# Editing a minibinder against a DUF3303 domain-containing protein

The target is a DUF3303 domain-containing protein from Desulfobotulus.

Target sequence: MQNIEIIRICAFNEASREEAVIKAREVIETCHNGGEGVAIWTSTDQSTDMLILLKRKGDIPIKSYSMEGLQIADYFSRFGWISHSLWQDIAPMEEKTSG

Starting binder: SSELARVVRAIIEAAERGDSNALDNLLRRAGRLFFDEGVPARALNEAFRGVPPGSGNVTKEAVRELLERLGVDPNMSEEEIEEALRRFMERARQ

Co-folded model of the target and the binder:
């Protein structure tokens, strides 16, 4: 299974989003593994919105935010409002043994 | 300014009718206008906790709490709202 943290940033204005994107690239390059497992997305229909996606490694569902996720969310609140959420892809079980 | 007061009035009205899409758009606009008026990010995050734009369904109770933090009573005229918001912004800039 794949687990991710999503940090949605609704920037106060377009300039704040531009600053946030620049800073996100800088912060990611100083993370573990040179930013591996981190992605930055900007919204095409809401010019103030962006996402920072953190891939979580492991086979079990995550139930809490990572320390890195919490630090990123706290820092980026200077650019706008933050929504921090946990997500898991739904991979079909290849075989069902219980009925 | 008078635009900010009109937006806050519209937030009150949208909350009364339960219009979640209008609320999200109005909250984004209010936040932008406060920020453009020089309100620091920390003060905006504190005031808008519980109603952050883009966070999903916003309840009437959360809007009431926002209004209380802004010093706004839902029964105020636009002129009274404008004055309350001016006082809030003065406090927030300190």
């Amino acid at each position: 299974m794949q687990n991710i943290e999503i940090i949605r940033i609704c920037a106060f204005n377009e300039a704040s989003r531009e600053e946030a994107v620049i800073k996100a690239r800088e912060v990611i390059e100083t993370c573990h593994n040179g930013g591996e497992g981190v992605a930055i997305w900007t919204s095409t229909d809401q010019s103030t919105d962006m996402l920072i996606l953190l891939k979580r490694k492991g086979d079990i569902p995550i139930k809490s935010y990572s320390m890195e996720g919490l630090q990123i969310a706290d820092y980026f609140s200077r650019f706008g409002w933050i929504s921090h959420s946990l997500w898991q892809d739904i991979a079909p079980m290849e075989e069902k043994t219980s009925g | 300014s008078s635009e900010l007061a009109r937006v806050v009035r519209a937030i009150i009205e949208a909350a009364e009718r339960g219009d979640s899409n209008a609320l999200d758009n109005l909250l984004r606009r209010a936040g932008r206008l406060f920020f453009d008026e020089g309100v620091p990010a920390r003060a905006l995050n504190e005031a808008f906790r519980g109603v952050p734009p883009g966070s999903g369904n916003v309840t009437k109770e959360a809007v009431r709490e926002l209004l209380e933090r802004l010093g706004v009573d839902p029964n105020m005229s636009e002129e009274e709202i404008e004055e309350a918001l001016r006082r809030f912004m003065e406090r927030a800039r300190q």

Every structure and outcome here comes from computer prediction, not from an assay.

## Leu44→His

How would predicted binding shift if the binder took on Leu44→His? It is expected to weaken sharply, so the starting design stays as the parent, the best design so far.

Leu44, in the binder's third helix, rests against target Phe12. With histidine, no reliable complex is predicted. A polar ring is probably a poor substitute for an oily side chain beside this aromatic residue.

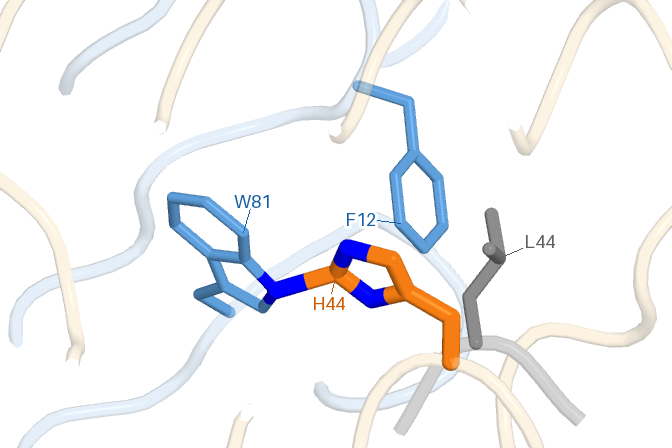
Leu44→His near target Phe12 and Trp81, with the old side chain gray, the new one orange and target residues blue. In every panel, a dashed line is a polar contact in that particular model; the text counts only contacts that most of the models share.

## Arg32→Leu and Leu44→Val

Can you tell whether Arg32→Leu with Leu44→Val damages the interface? Yes, modelled binding suffers badly, and both edits are dropped.

In the parent, Arg32 on the second helix forms a salt bridge with target Glu14. Leucine cannot pair charges, and valine has less reach toward target Phe12. Either loss could explain why this candidate has no dependable placement.

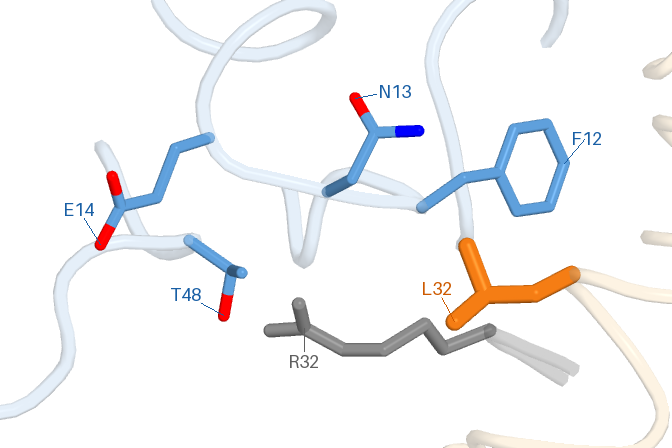
Arg32→Leu near target Phe12, Asn13, Glu14 and Thr48.

## Asp36→Glu and Glu65→Ala

Is Asp36→Glu with Glu65→Ala harmful or helpful to the complex? Helpful, by prediction, and this candidate becomes the parent.

Binder residue 36, in the second helix, only grazes target Asn13 before and after. Residue 65, in the binder's fourth helix, has no lasting target contact in either form. These contacts do not explain the gain or show which edit supplies it.

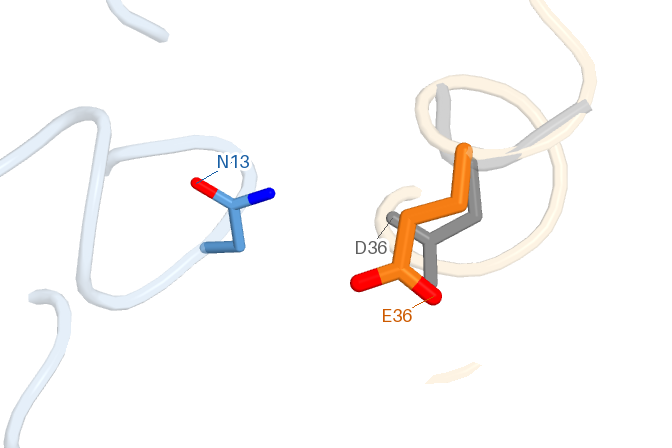
Asp36→Glu beside target Asn13.

## Phe48→Ser

Is Phe48→Ser worth synthesizing, judging by its predicted binding? No, it is predicted to bind far worse, so the parent stands.

Phe48, in the binder's third helix, lies against target Trp81. Serine still touches that ring but offers much less nonpolar surface, a plausible cause of the drop. Binder Phe35 and Pro52 also lose their packing against target Asn13 and Trp81, respectively. A new hydrogen bond from binder Asn45 to the backbone of target Gly80 does not compensate.

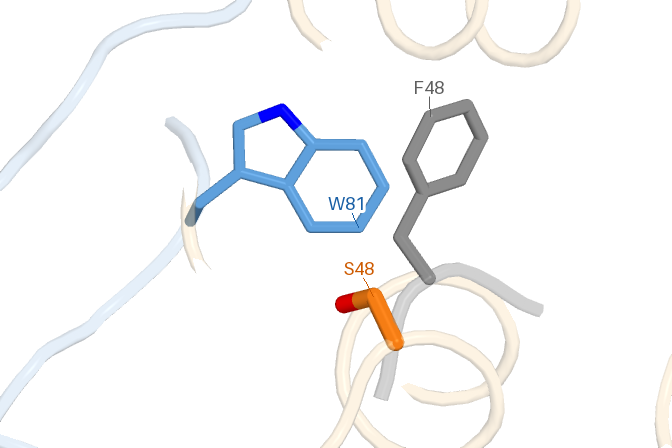
Phe48→Ser beside target Trp81.

## Phe48→Tyr

How would computed binding shift with Phe48→Tyr? It is expected to strengthen, and the edit is carried forward.

Tyrosine keeps an aromatic ring against target Trp81, while binder Asn45 gains a hydrogen bond to the backbone of target Gly80. The serine candidate gains that bond too, so the advantage seems to lie in having it while retaining the ring.

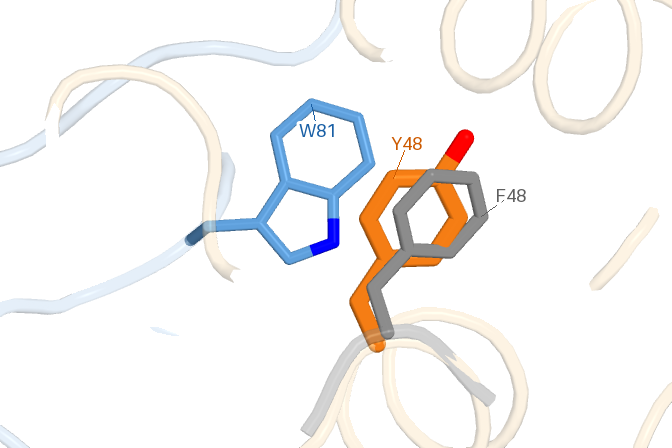
Phe48→Tyr beside target Trp81.

## Tyr48→Trp and Gly54→Ala

Would Tyr48→Trp with Gly54→Ala damage the interface? Yes, predicted binding suffers greatly, and the parent is kept.

The parent's Tyr48 meets target Trp81, and its loop residue Gly54 brushes target Arg8. The candidate cannot be placed with confidence. Tryptophan may be too bulky, or the loop may need glycine's flexibility.

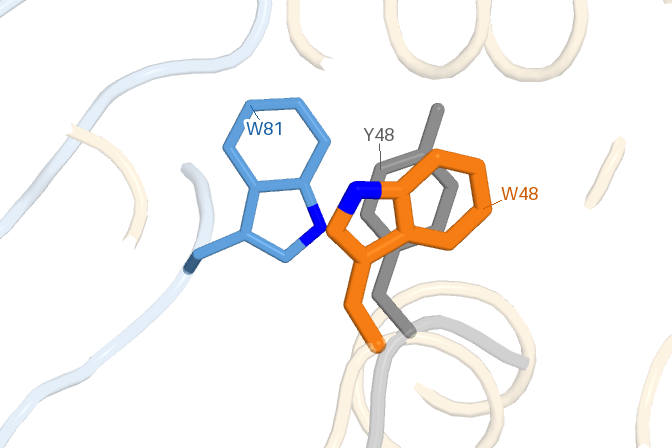
Tyr48→Trp beside target Trp81.

## Arg28→Leu and Leu44→Ile

Is Arg28→Leu with Leu44→Ile harmful or helpful? It is predicted to be very harmful, so neither edit stays.

Arg28, in the binder's second helix, touches target Cys10, hydrogen-bonds to target Thr48 and forms a salt bridge with target Asp49. Leucine trades these for contact with target Trp81. Binder Ile44 touches target Phe12 and Trp81 but lacks Leu44's backbone hydrogen bond to the latter, and binder Pro53 leaves target Cys10. Added oily contact apparently cannot replace the lost polar links.

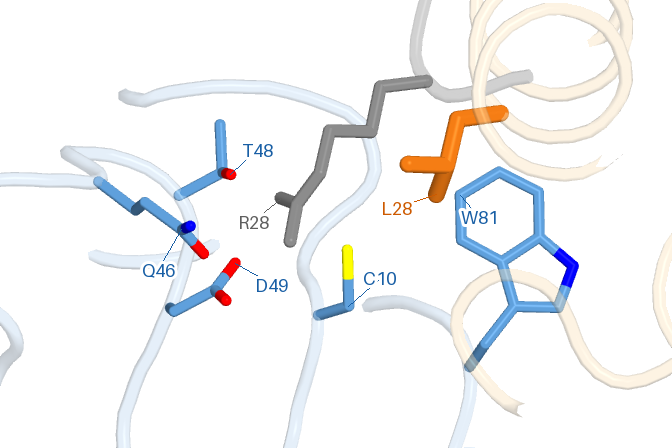
Arg28→Leu near target Cys10, Thr48, Asp49 and Trp81.

## Asp24→Gln and Tyr48→Leu

Going by modelled affinity, is a candidate with Asp24→Gln and Tyr48→Leu worth making? No, it is predicted to bind more weakly, and it is set aside.

In the binder's second helix, Gln24 skims target Trp81, whereas Asp24 has no regular partner. Binder Leu48 still meets Trp81. Binder Val51 gains a backbone hydrogen bond to that residue and Pro53 reaches target Ile82 and Ser83, while binder Arg32 loses target Asn13. The new contacts may be worth less than the missing aromatic ring, though neither edit is tested alone.

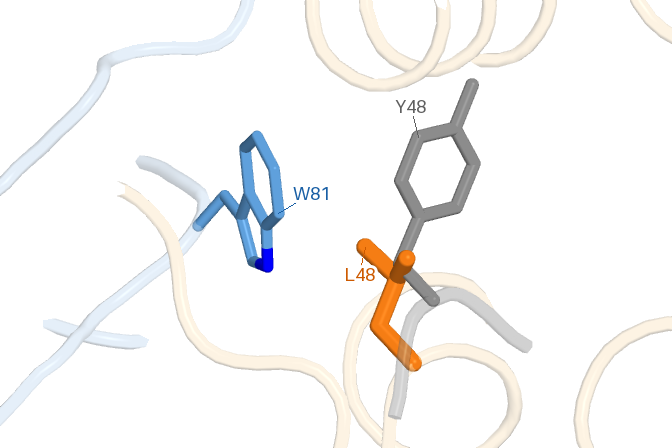
Tyr48→Leu beside target Trp81.

## Gly31→Phe and Asn45→Ala

What would happen to predicted binding with Gly31→Phe and Asn45→Ala? It is expected to weaken a great deal, so the parent stays.

Gly31, in the binder's second helix, lightly touches target Trp81, and Asn45, in its third, hydrogen-bonds to the backbone of target Ser77 and Gly80. No trustworthy complex emerges after the edits. Phenylalanine may crowd the interface, and alanine has no side-chain amide to make those bonds.

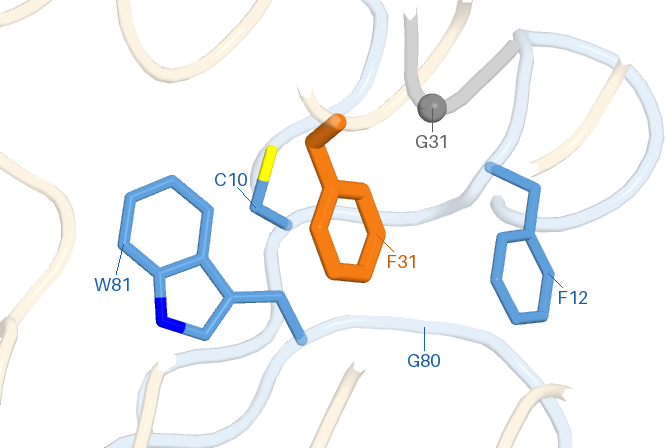
Gly31→Phe near target Cys10, Phe12, Gly80 and Trp81.

## Pro52→Leu and Pro53→Leu

Do Pro52→Leu and Pro53→Leu harm or help the complex? They are predicted to help, and both enter the parent.

In this binder loop, residue 52 gives up a faint contact with target Trp81. Residue 53 stays against Trp81 and gains a backbone hydrogen bond to target Arg8, while both it and binder Arg28 lose target Cys10. Proline restricts the backbone, so a freer loop may settle better against the target's strand.

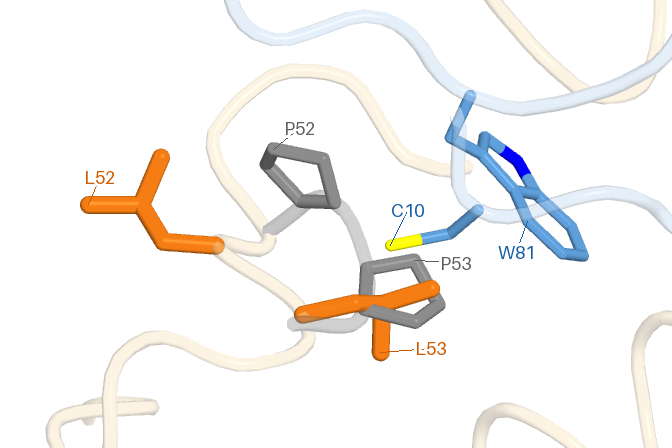
Pro52→Leu and Pro53→Leu near target Cys10 and Trp81.

## Phe34→Met and Leu53→Pro

Does the computed affinity make Phe34→Met with Leu53→Pro worth synthesizing? Probably not; predicted binding looks unchanged, and the parent is retained.

Binder residue 34, in the second helix, makes no consistent target contact either way. Binder Pro53 keeps both the backbone bond to target Arg8 and the contact with target Trp81. Binder Leu52 picks up target Ser83 as Leu44 loses its backbone bond to target Trp81, perhaps an even trade.

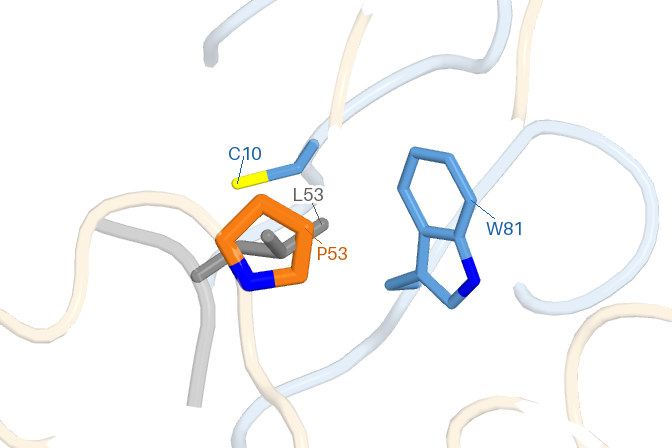
Leu53→Pro near target Cys10 and Trp81.

## Phe35→Gly and Tyr48→Phe

How would modelled binding respond to Phe35→Gly with Tyr48→Phe? It is expected to weaken severely, and both edits are discarded.

Phe35, in the binder's second helix, lies against target Phe12 and Asn13, and Tyr48 against target Trp81. The candidate finds no convincing fit. Earlier designs dock with Phe48, so suspicion falls mainly on glycine, which removes a ring and can loosen a helix.

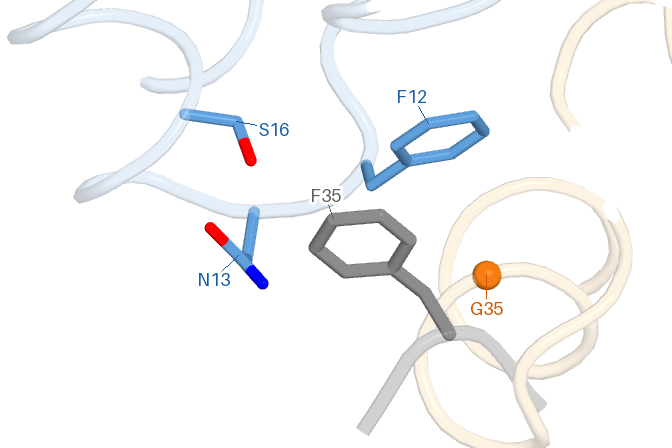
Phe35→Gly near target Phe12, Asn13 and Ser16.

## Arg28→Met and Leu44→Phe

Can you tell whether Arg28→Met with Leu44→Phe hurts the interface? Yes, computed binding suffers heavily, leaving the parent in place.

Binder Arg28 sits near the like charge of target Arg8 but pairs with target Asp49. Methionine would remove both repulsion and attraction. Phenylalanine may overfill the space binder Leu44 occupies by target Phe12 and Trp81. No reliable complex is predicted, so both explanations remain guesses.

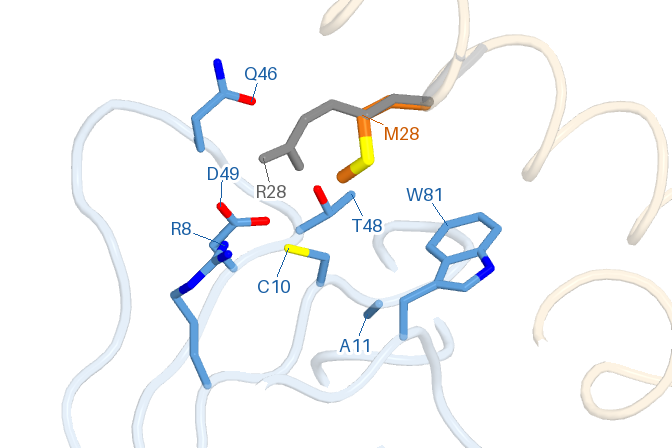
Arg28→Met, laid onto the parent's pose, near target Arg8, Cys10, Thr48 and Asp49.

## Phe35→Asn and Leu53→Tyr

Is Phe35→Asn with Leu53→Tyr harmful or helpful? Very harmful, the prediction suggests, so neither is kept.

The binder's placement becomes uncertain. Small, polar asparagine probably cannot cover target Phe12 and Asn13 as phenylalanine does. Tyrosine might also disturb the loop where binder Leu53 meets target Arg8 and Trp81.

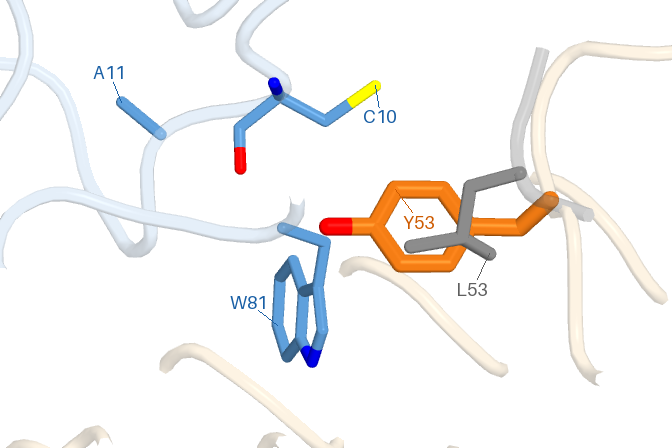
Leu53→Tyr, laid onto the parent's pose, near target Cys10, Ala11 and Trp81.

## Leu53→Pro

Is Leu53→Pro alone worth making if your goal is higher predicted affinity? Probably not; modelled binding is about the same, and the parent keeps Leu53.

Proline again preserves the contacts with target Arg8 and Trp81. Binder Leu52 gains target Ser83, while binder Leu44 and Asn45 lose hydrogen bonds to target Trp81 and Gly80, respectively. Since restoring this proline costs so little, the earlier loop gain probably owes more to Pro52→Leu.

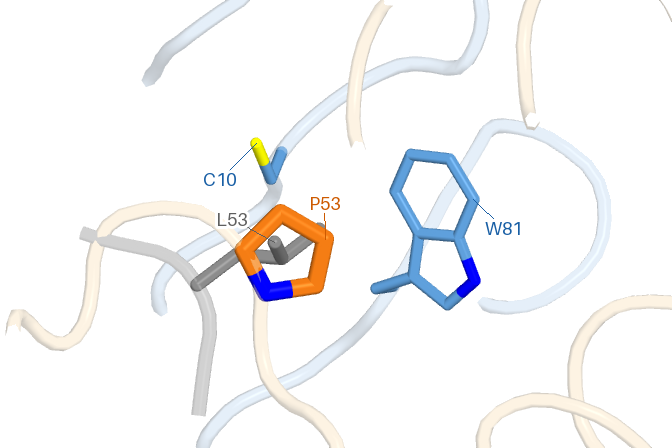
Leu53→Pro near target Cys10 and Trp81.

## Phe35→Pro and Leu44→Ile

How would computed binding shift with Phe35→Pro and Leu44→Ile? It is expected to fall steeply, so the parent is unchanged.

Both original binder residues press against target Phe12, and the candidate has no credible docked arrangement. Proline removes the aromatic ring and may kink the second helix, while isoleucine branches closer to the backbone than leucine and may fit less well.

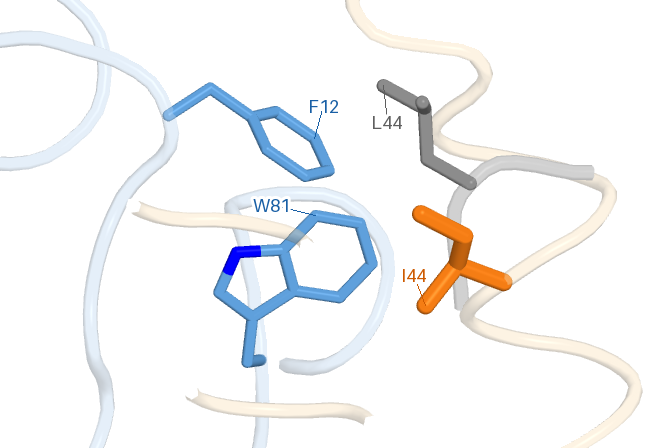
Leu44→Ile near target Phe12 and Trp81.

## Asn25→Tyr and Leu44→Phe

Would Asn25→Tyr with Leu44→Phe damage the interface? Yes, predicted binding suffers greatly, and the edits are dropped.

Asn25, in the binder's second helix, only brushes target Gln46, whereas Leu44 engages target Phe12 and Trp81. As in the other Phe44 candidate, no dependable complex appears. That hints at crowding at position 44, although the tyrosine could contribute.

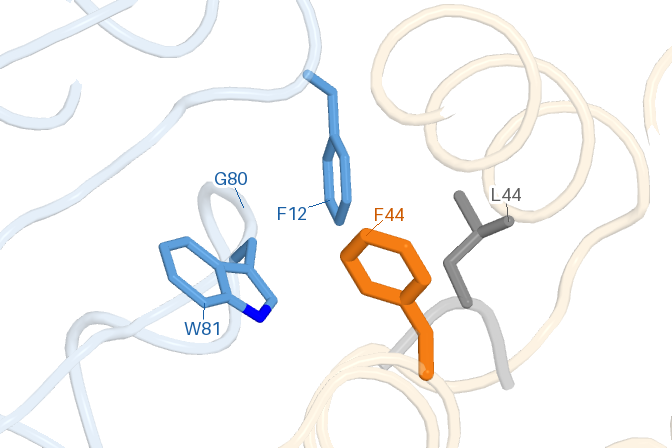
Leu44→Phe near target Phe12, Gly80 and Trp81.

## What this target wants from a binder

The best design carries Asp36→Glu, Phe48→Tyr, Pro52→Leu, Pro53→Leu and Glu65→Ala. Its interface is modelled with confidence, and it is predicted to bind far better than the starting binder.

Final sequence: SSELARVVRAIIEAAERGDSNALDNLLRRAGRLFFEEGVPARALNEAYRGVLLGSGNVTKEAVRALLERLGVDPNMSEEEIEEALRRFMERARQ

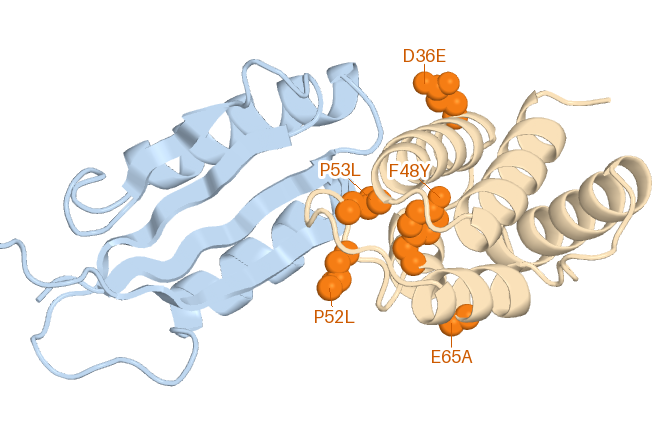
The final complex, with the target pale blue, the binder pale orange and side chains that differ from the start as orange spheres.

The predictions favor well-fitted nonpolar cover for target Phe12 and Trp81. Binder Phe35, Ala41 and Leu44 gather around the first. Against the second, binder position 48 does best with tyrosine, followed by phenylalanine.

Around this core, the favored design keeps polar links: binder Arg28 to target Asp49, binder Glu36 to target Asn13, and binder Asn45 to the backbone of target Ser77 and Gly80. With leucine at 52, the binder's loop makes a backbone bond to target Arg8 whether residue 53 is leucine or proline.

On the binder, the predictions argue most directly against histidine at 44 and serine at 48. Every other replacement tried for Leu44, and every one for Arg28, Gly31, Arg32, Phe35 or Asn45, also fares badly. Those all come paired with another edit, so the case for keeping each residue is suggestive rather than settled.